Designing a minibinder against a bacterial GNAT acetyltransferase

Our target is a bacterial N-acetyltransferase of the GNAT family, or possibly one domain of it. The site combines a helical surface near the N terminus with an extended stretch near the C terminus. All the structures and binding effects described here are computed, and none has been measured.

The target sequence is: MSSEIQIRPALAGDADVIARFNALLAWETEGLRLEPETVLAGVRTALADPAKGRYFVAEHSGLVVGQLMHTREWSDWRNGDLWWIQSVFVDEPFRGRGVFRALFDHLQALARNDPDVAGLRLYVEHANARAKAVYASLGLRAAHYEVLESVWRNVPTAGASGAGATDSDAGAERLSGRGPGT

We begin with this 67-residue minibinder: GDTLDVDQDGEVDVWLRGNEALVFYKSDRASVWLYADLPDRDRFEFDFEYEDFDGRRNTARLRFRRR

This is the structural model for those sequences.
Amino acid sequence: MSSEIQIRPALAGDADVIARFNALLAWETEGLRLEPETVLAGVRTALADPAKGRYFVAEHSGLVVGQLMHTREWSDWRNGDLWWIQSVFVDEPFRGRGVFRALFDHLQALARNDPDVAGLRLYVEHANARAKAVYASLGLRAAHYEVLESVWRNVPTAGASGAGATDSDAGAERLSGRGPGT
Amino acid sequence: GDTLDVDQDGEVDVWLRGNEALVFYKSDRASVWLYADLPDRDRFEFDFEYEDFDGRRNTARLRFRRR
């Protein structure tokens, strides 16, 4: 019986699980309430058009348990693409089991074997020392640039920003339940 | 122990963050998520509406009680 993590490109049938993972990512990291129809539409759009981005998923025993996505930035100075790693998420029961490393190694092998790809990039929050240490161990180093932005269309959110200043120290908790089975 | 159930066939997962919840509900006929503000994170009960894969509007009742 295989217990291995297998990495593959995402398929159209993965749209629901990818959208759910994106919702969890935004929830866990920012308390952000992503609008469900918008997220699902965006995921389906990306799955249908590689120019917008490419998702990869990690499977364990036939279940998708993790993901990442990359986009592309063409660099005229390098005459090549830089791949931006985004939307990284590993389902909570599978954390600490090498899922992200498997996803990253798969993507890096693809990038290094593509003569049109000049490198990998990602964003990491300034205060996230743990993620920075992980990325450094994978060969990613801080760039000499800061990111500046002027955004006039915010991420659509579900409902009002209700709880607002909810104390994040209350800790995340996952509860699972089932229906009557009828 | 703790009990979490839904009155429709399927599975429900609730991700708490303080007194807020992200709720996933999935069955053979539906896959939705929603957000709720909870007066009491240790005990809550509410109805939610959803659209199934056939486009029909349905209602489910979620209940949670911490032991």

The binder's second strand runs alongside the target's C-terminal stretch, with binder G10, V12, V14 and L16 making backbone hydrogen bonds to target G179, G177, L175 and E173. Its third and fourth strands cover the helical surface around target R20, L24 and W27, and reach target R33 in the adjoining loop. Each step alters the best design so far, which we call the baseline.

Once G10V/E11D/F24Y/Y25F is in the sequence, predicted affinity is lower. Binder V10 keeps the backbone bond to target G179, and D11 keeps the salt bridge to target R178. Binder position 24, which lay against target R20 and L24, now touches only R20, while position 25 has no lasting contact in either form. Binder L4 also loses target G177, and D9 loses its hydrogen bond to target G181. These losses may explain the decline, though we cannot blame any one substitution. The baseline stands.

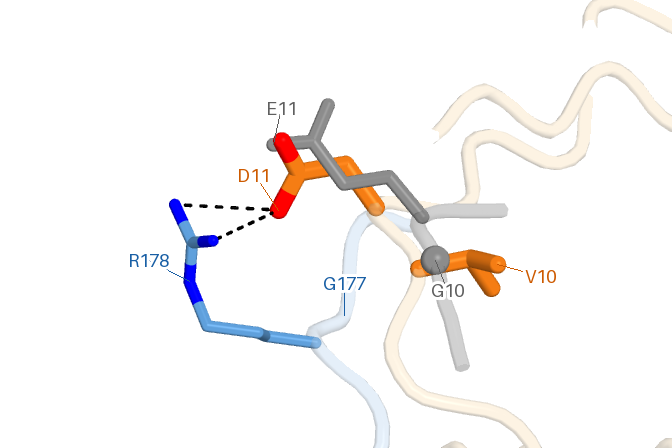
G10V/E11D near target G177 and R178, with old side chains in gray, new ones in orange and target residues in blue. In every panel, a dashed line is a polar contact in that particular model; the text goes by what most predictions agree on, which may be fewer bonds.

Next the binder is modified through F64Y, and its computed affinity holds steady. This position, on the sixth strand, rests against target L175 with either ring. The added hydroxyl seems to offer little to a hydrophobic contact, and we keep phenylalanine.

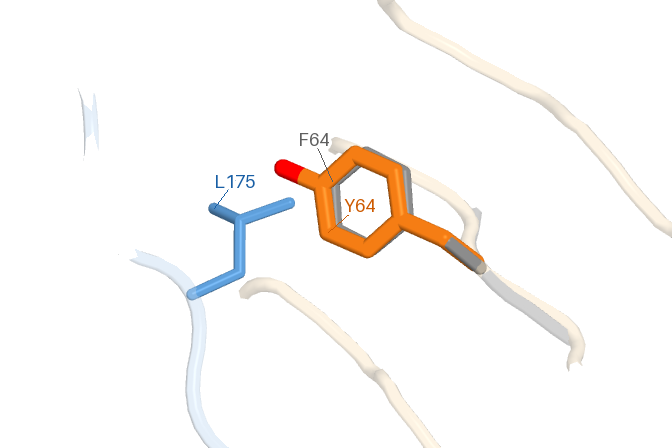
F64Y beside target L175.

The V14F variant is predicted to bind less strongly. On the second strand, phenylalanine retains both the backbone bond and the packing that valine has with target L175. Its neighbour, binder L16, however, no longer packs against target E173 or L175. Side chains two positions apart share one face of a strand, so the larger ring may be crowding the leucine out. Valine stays.

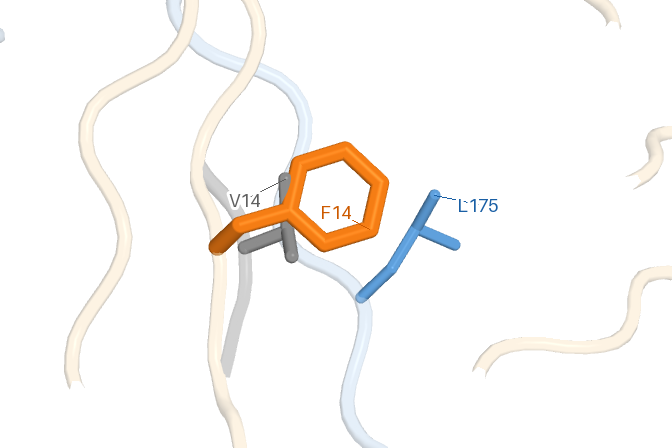
V14F beside target L175.

When W15I/E20S/F24T/S31D is applied, binding is expected to strengthen. On the second strand, binder I15 keeps target L24 and R174, gives up E92 and adds packing against W27. On the third, binder S20 makes a hydrogen bond to target R33 where glutamate made a salt bridge, and T24 still covers target R20 and L24. On the fourth, binder D31 trades serine's hydrogen bonds to target D16 and R20 for packing against both and a salt bridge to R20.

Elsewhere, binder L22 gains target A23, and binder R17 gains target A172 while losing a hydrogen bond to the W27 backbone. Binder D2 also no longer sits by the like charge of target E173. The new charge pair and the extra packing are plausible contributors, but the substitutions arrive together and share the credit. This becomes the baseline.

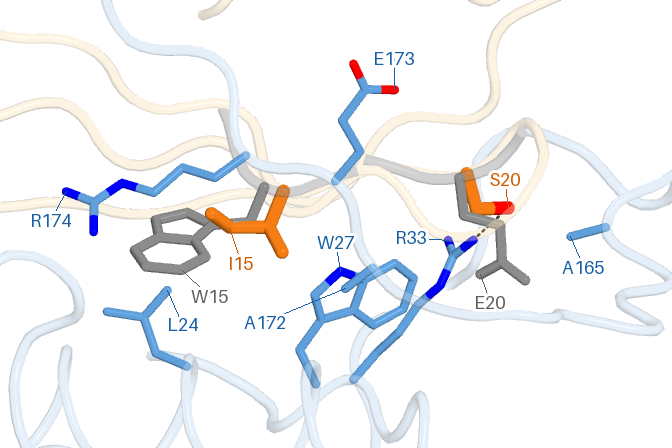
W15I/E20S among target L24, W27, R33 and R174.

With the mutant L4M/L16I/L22I/D31N, modelled binding is greatly diminished. The binder shifts on the target. Its I22 still meets target A23, L24 and W27, but N31 has only a hydrogen bond to target R20 in place of the salt bridge. The larger losses lie along the paired strand: binder positions 4 and 16, which both touched target L175, disengage, and binder G10 and E11 let go of target G179 and R178. Leucine's shape may matter here, since the replacements are hydrophobic too. None of this is carried forward.

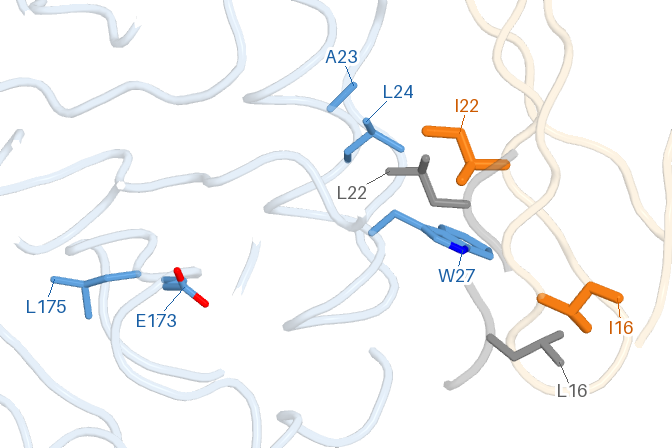
L22I/L16I with target A23, L24, W27, E173 and L175.

Carrying D37E, the binder is predicted to bind worse than the baseline. Either acid at this fourth-strand position forms a salt bridge with target R33, so the contacts do not explain the difference. Perhaps the longer, more flexible glutamate costs more to hold in place. We keep aspartate.

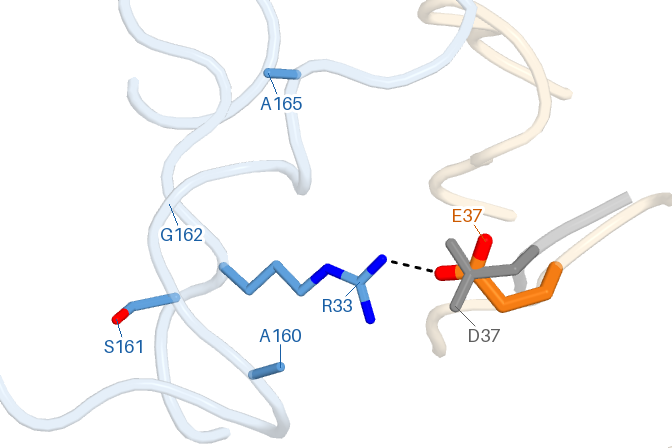
D37E near target R33, A160 and S161.

Once K26V is in place, affinity is expected to be higher. In the baseline, this third-strand lysine sits close to target R20, positive beside positive. Valine removes that charge and packs against the arginine, whose side chain has a nonpolar stem. Relief of repulsion, the new packing or both could account for the gain. Here a single substitution earns the credit, and it joins the baseline.

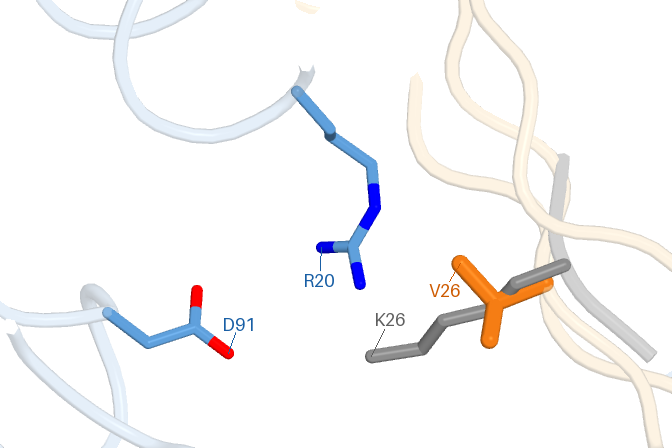
K26V with target R20 and D91.

It is through F64Y that this new baseline is now modified, and predicted affinity again stays about level. Tyrosine lies against target L175 as phenylalanine does. The two rings thus appear interchangeable in both backgrounds, and F64 remains.

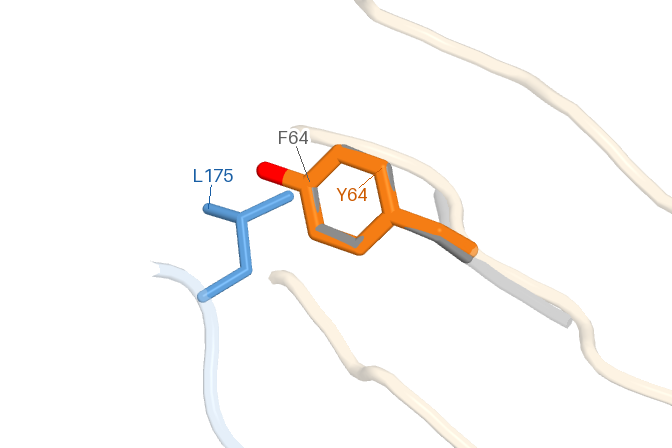
F64Y and the neighbouring target residue L175.

The R17F variant is computed to bind far less strongly. On the second strand, binder R17 lies against target W27, G31 and A172 and donates hydrogen bonds to the backbone of target E28 and D167. The variant cannot be placed reliably on the target, so we have no new contacts to inspect. A phenyl ring cannot make those hydrogen bonds, which is a likely reason. Arginine stays.

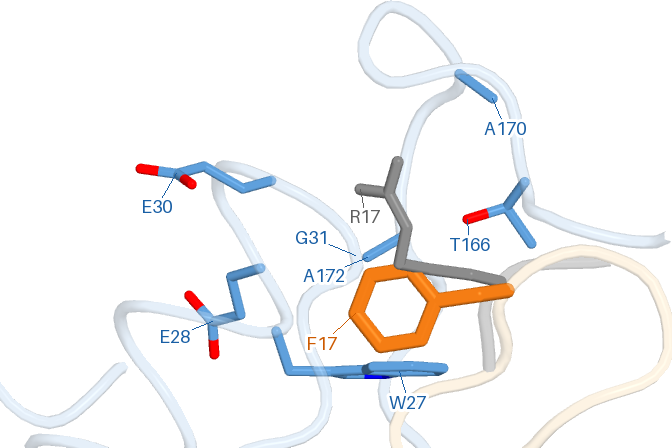
R17F, with the variant laid onto the earlier design's pose, near target W27, E28, G31 and A172.

When D5S/V12F/D13I/R17E is applied, the hold on the target is predicted to weaken sharply. The binder adopts a different pose. Its V12 had paired with target G177, its D13 had bonded to target R174 and S176, and its D5 had grazed target R178; none of their replacements keeps a stable contact. Binder E17 retains only packing against target W27. Losing the polar anchors at 13 and 17 could well unseat the strand, although this step cannot separate the causes. The baseline is unchanged.

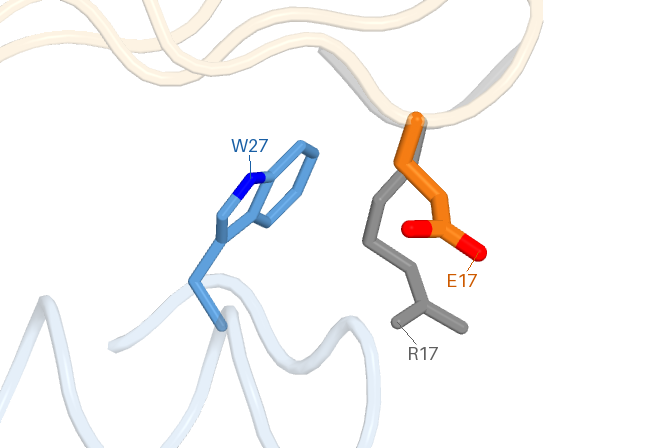
R17E beside target W27, with the old binder laid onto the new pose.

For the mutant F64A, computed binding is much diminished. Alanine no longer reaches target L175, the binder shifts, and binder L4 loses its packing along target L175, S176 and G177. New hydrogen bonds from binder R17 to target W27 and from binder Y35 to target S161 evidently do not compensate. Taken with the tolerance for tyrosine, this suggests that a large ring at 64 supports the whole cluster around target L175. We retain F64.

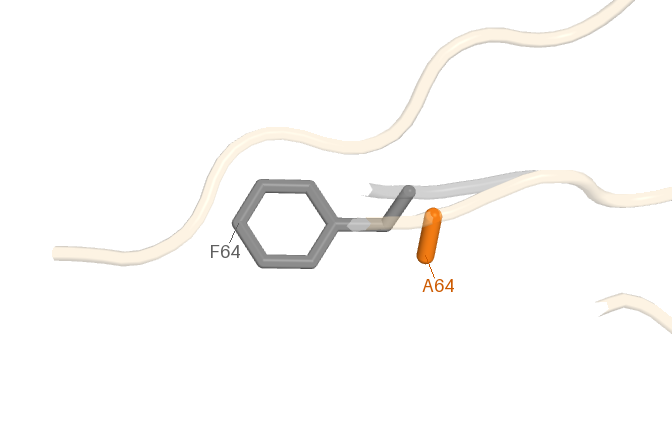
F64A, with the old binder laid onto the new pose and no target residue near enough to draw.

Carrying I15W, the binder is expected to bind much like the baseline. The restored tryptophan keeps target L24 and R174 and the backbone hydrogen bond to W27, while its packing moves from target W27 to E28. Binder R17 regains its bond to the target W27 backbone. Either hydrophobic residue seems to serve, which suggests that W15I was not the main source of the earlier gain. Isoleucine stays.

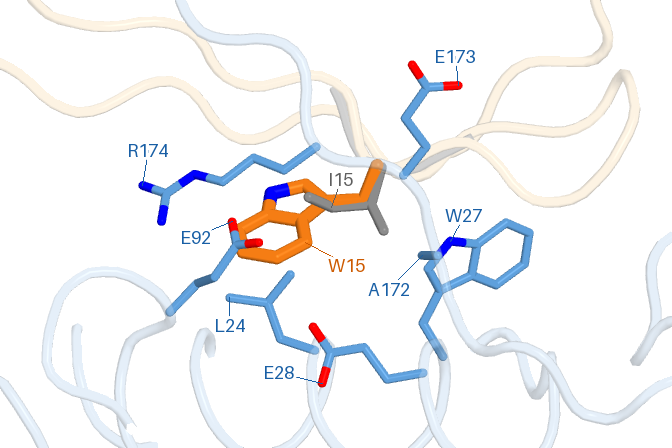
I15W among target L24, W27, E28 and R174.

Once G10S/I15L/A36V/D37R is introduced, predicted affinity is far lower, and no dependable bound arrangement emerges. In the baseline, binder G10 bonds to target G179 and T182, I15 sits among target L24, W27 and R174, and A36 has no regular partner. Binder D37 pairs with target R33, so arginine there would turn attraction into repulsion. That is the obvious suspect, but the other substitutions may contribute. All are set aside.

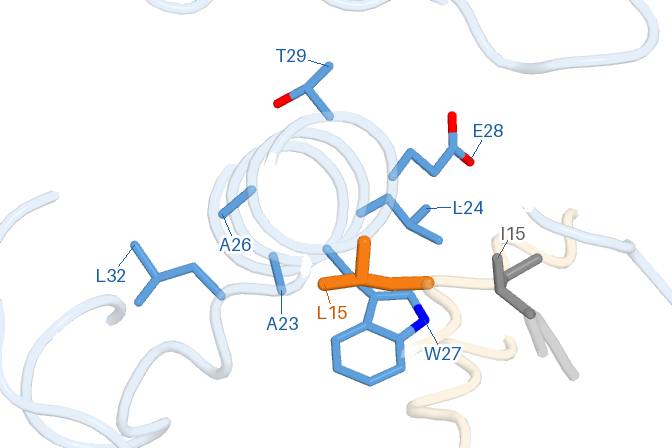
I15L, with the variant laid onto the earlier design's pose, near target L24, W27 and E28.

The binder is next modified through L4V/D5H/S20R/A21G, and its modelled affinity falls. On the first strand, binder V4 gains a backbone bond to target S176 but loses G177, and H5 loses a faint contact with target R178. On the third, position 21 still just brushes target W27, while the binder's new R20 keeps W27 but brings a positive charge up to target R33, where serine made a hydrogen bond. Binder V14 also stops packing against target L175. Repulsion and thinner packing may outweigh a new salt bridge from binder R17 to target D167. We keep the baseline.

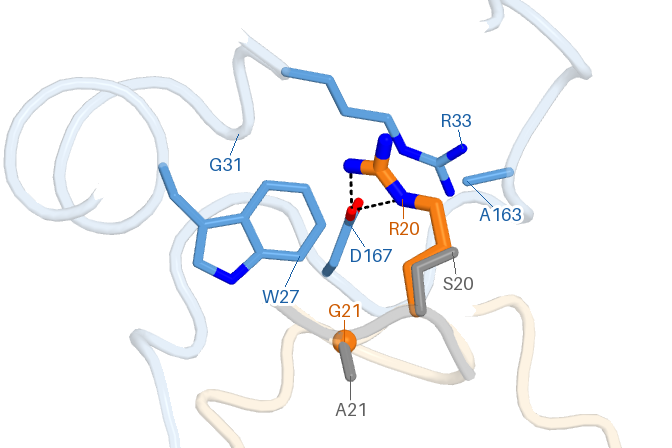
S20R/A21G near target W27, R33 and D167.

The D42N variant is expected to bind about as strongly as the baseline. This loop position makes no persistent contact with the target as either acid or amide, which fits the neutral result. Binder D13 gains some packing against target R174 without apparent benefit, and the substitution is not adopted.

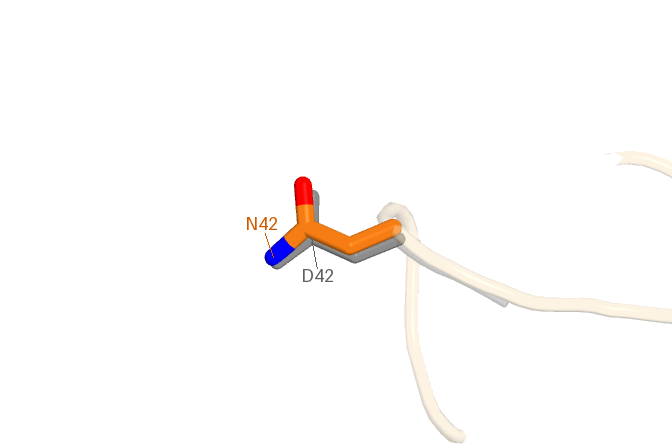
D42N, with no target residue near enough to draw.

The best design overall therefore carries W15I/E20S/F24T/K26V/S31D. It is predicted to bind far better than the starting design, and its interface is modelled with confidence.

Its sequence is: GDTLDVDQDGEVDVILRGNSALVTYVSDRADVWLYADLPDRDRFEFDFEYEDFDGRRNTARLRFRRR

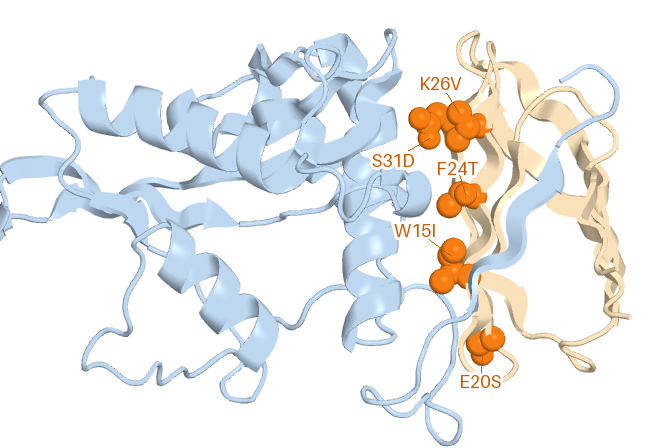
The whole final complex, with the target in pale blue, the binder in pale orange and the side chains that differ from the start as orange spheres.

So what does this target want? Along its C-terminal stretch, the predictions favor a binder strand paired through the backbone at positions 10, 12, 14 and 16, with binder acids E11 and D13 facing target R178 and R174, and binder R41 and R66 facing target E173. They favor a hydrophobic cluster around target L175, built from binder L4, V14, L16, F44 and either phenylalanine or tyrosine at 64. Size appears to matter in both directions, so avoid a bulky ring at 14 and a small side chain at 64.

On the helical surface, the favored design has isoleucine or tryptophan at 15, with binder L22, W33 and Y35 supplying further packing and R17 donating hydrogen bonds to the target backbone. Toward target R20, the predictions favor an uncharged valine at 26. Toward target R33, they favor the short acid aspartate at 37. Binder S20, T24 and D31 suit the same region, though their benefit is seen only as a group. Above all, the predictions argue against disturbing the paired strand, giving up the binder's arginine at 17, or placing positive charge beside target R20 and R33.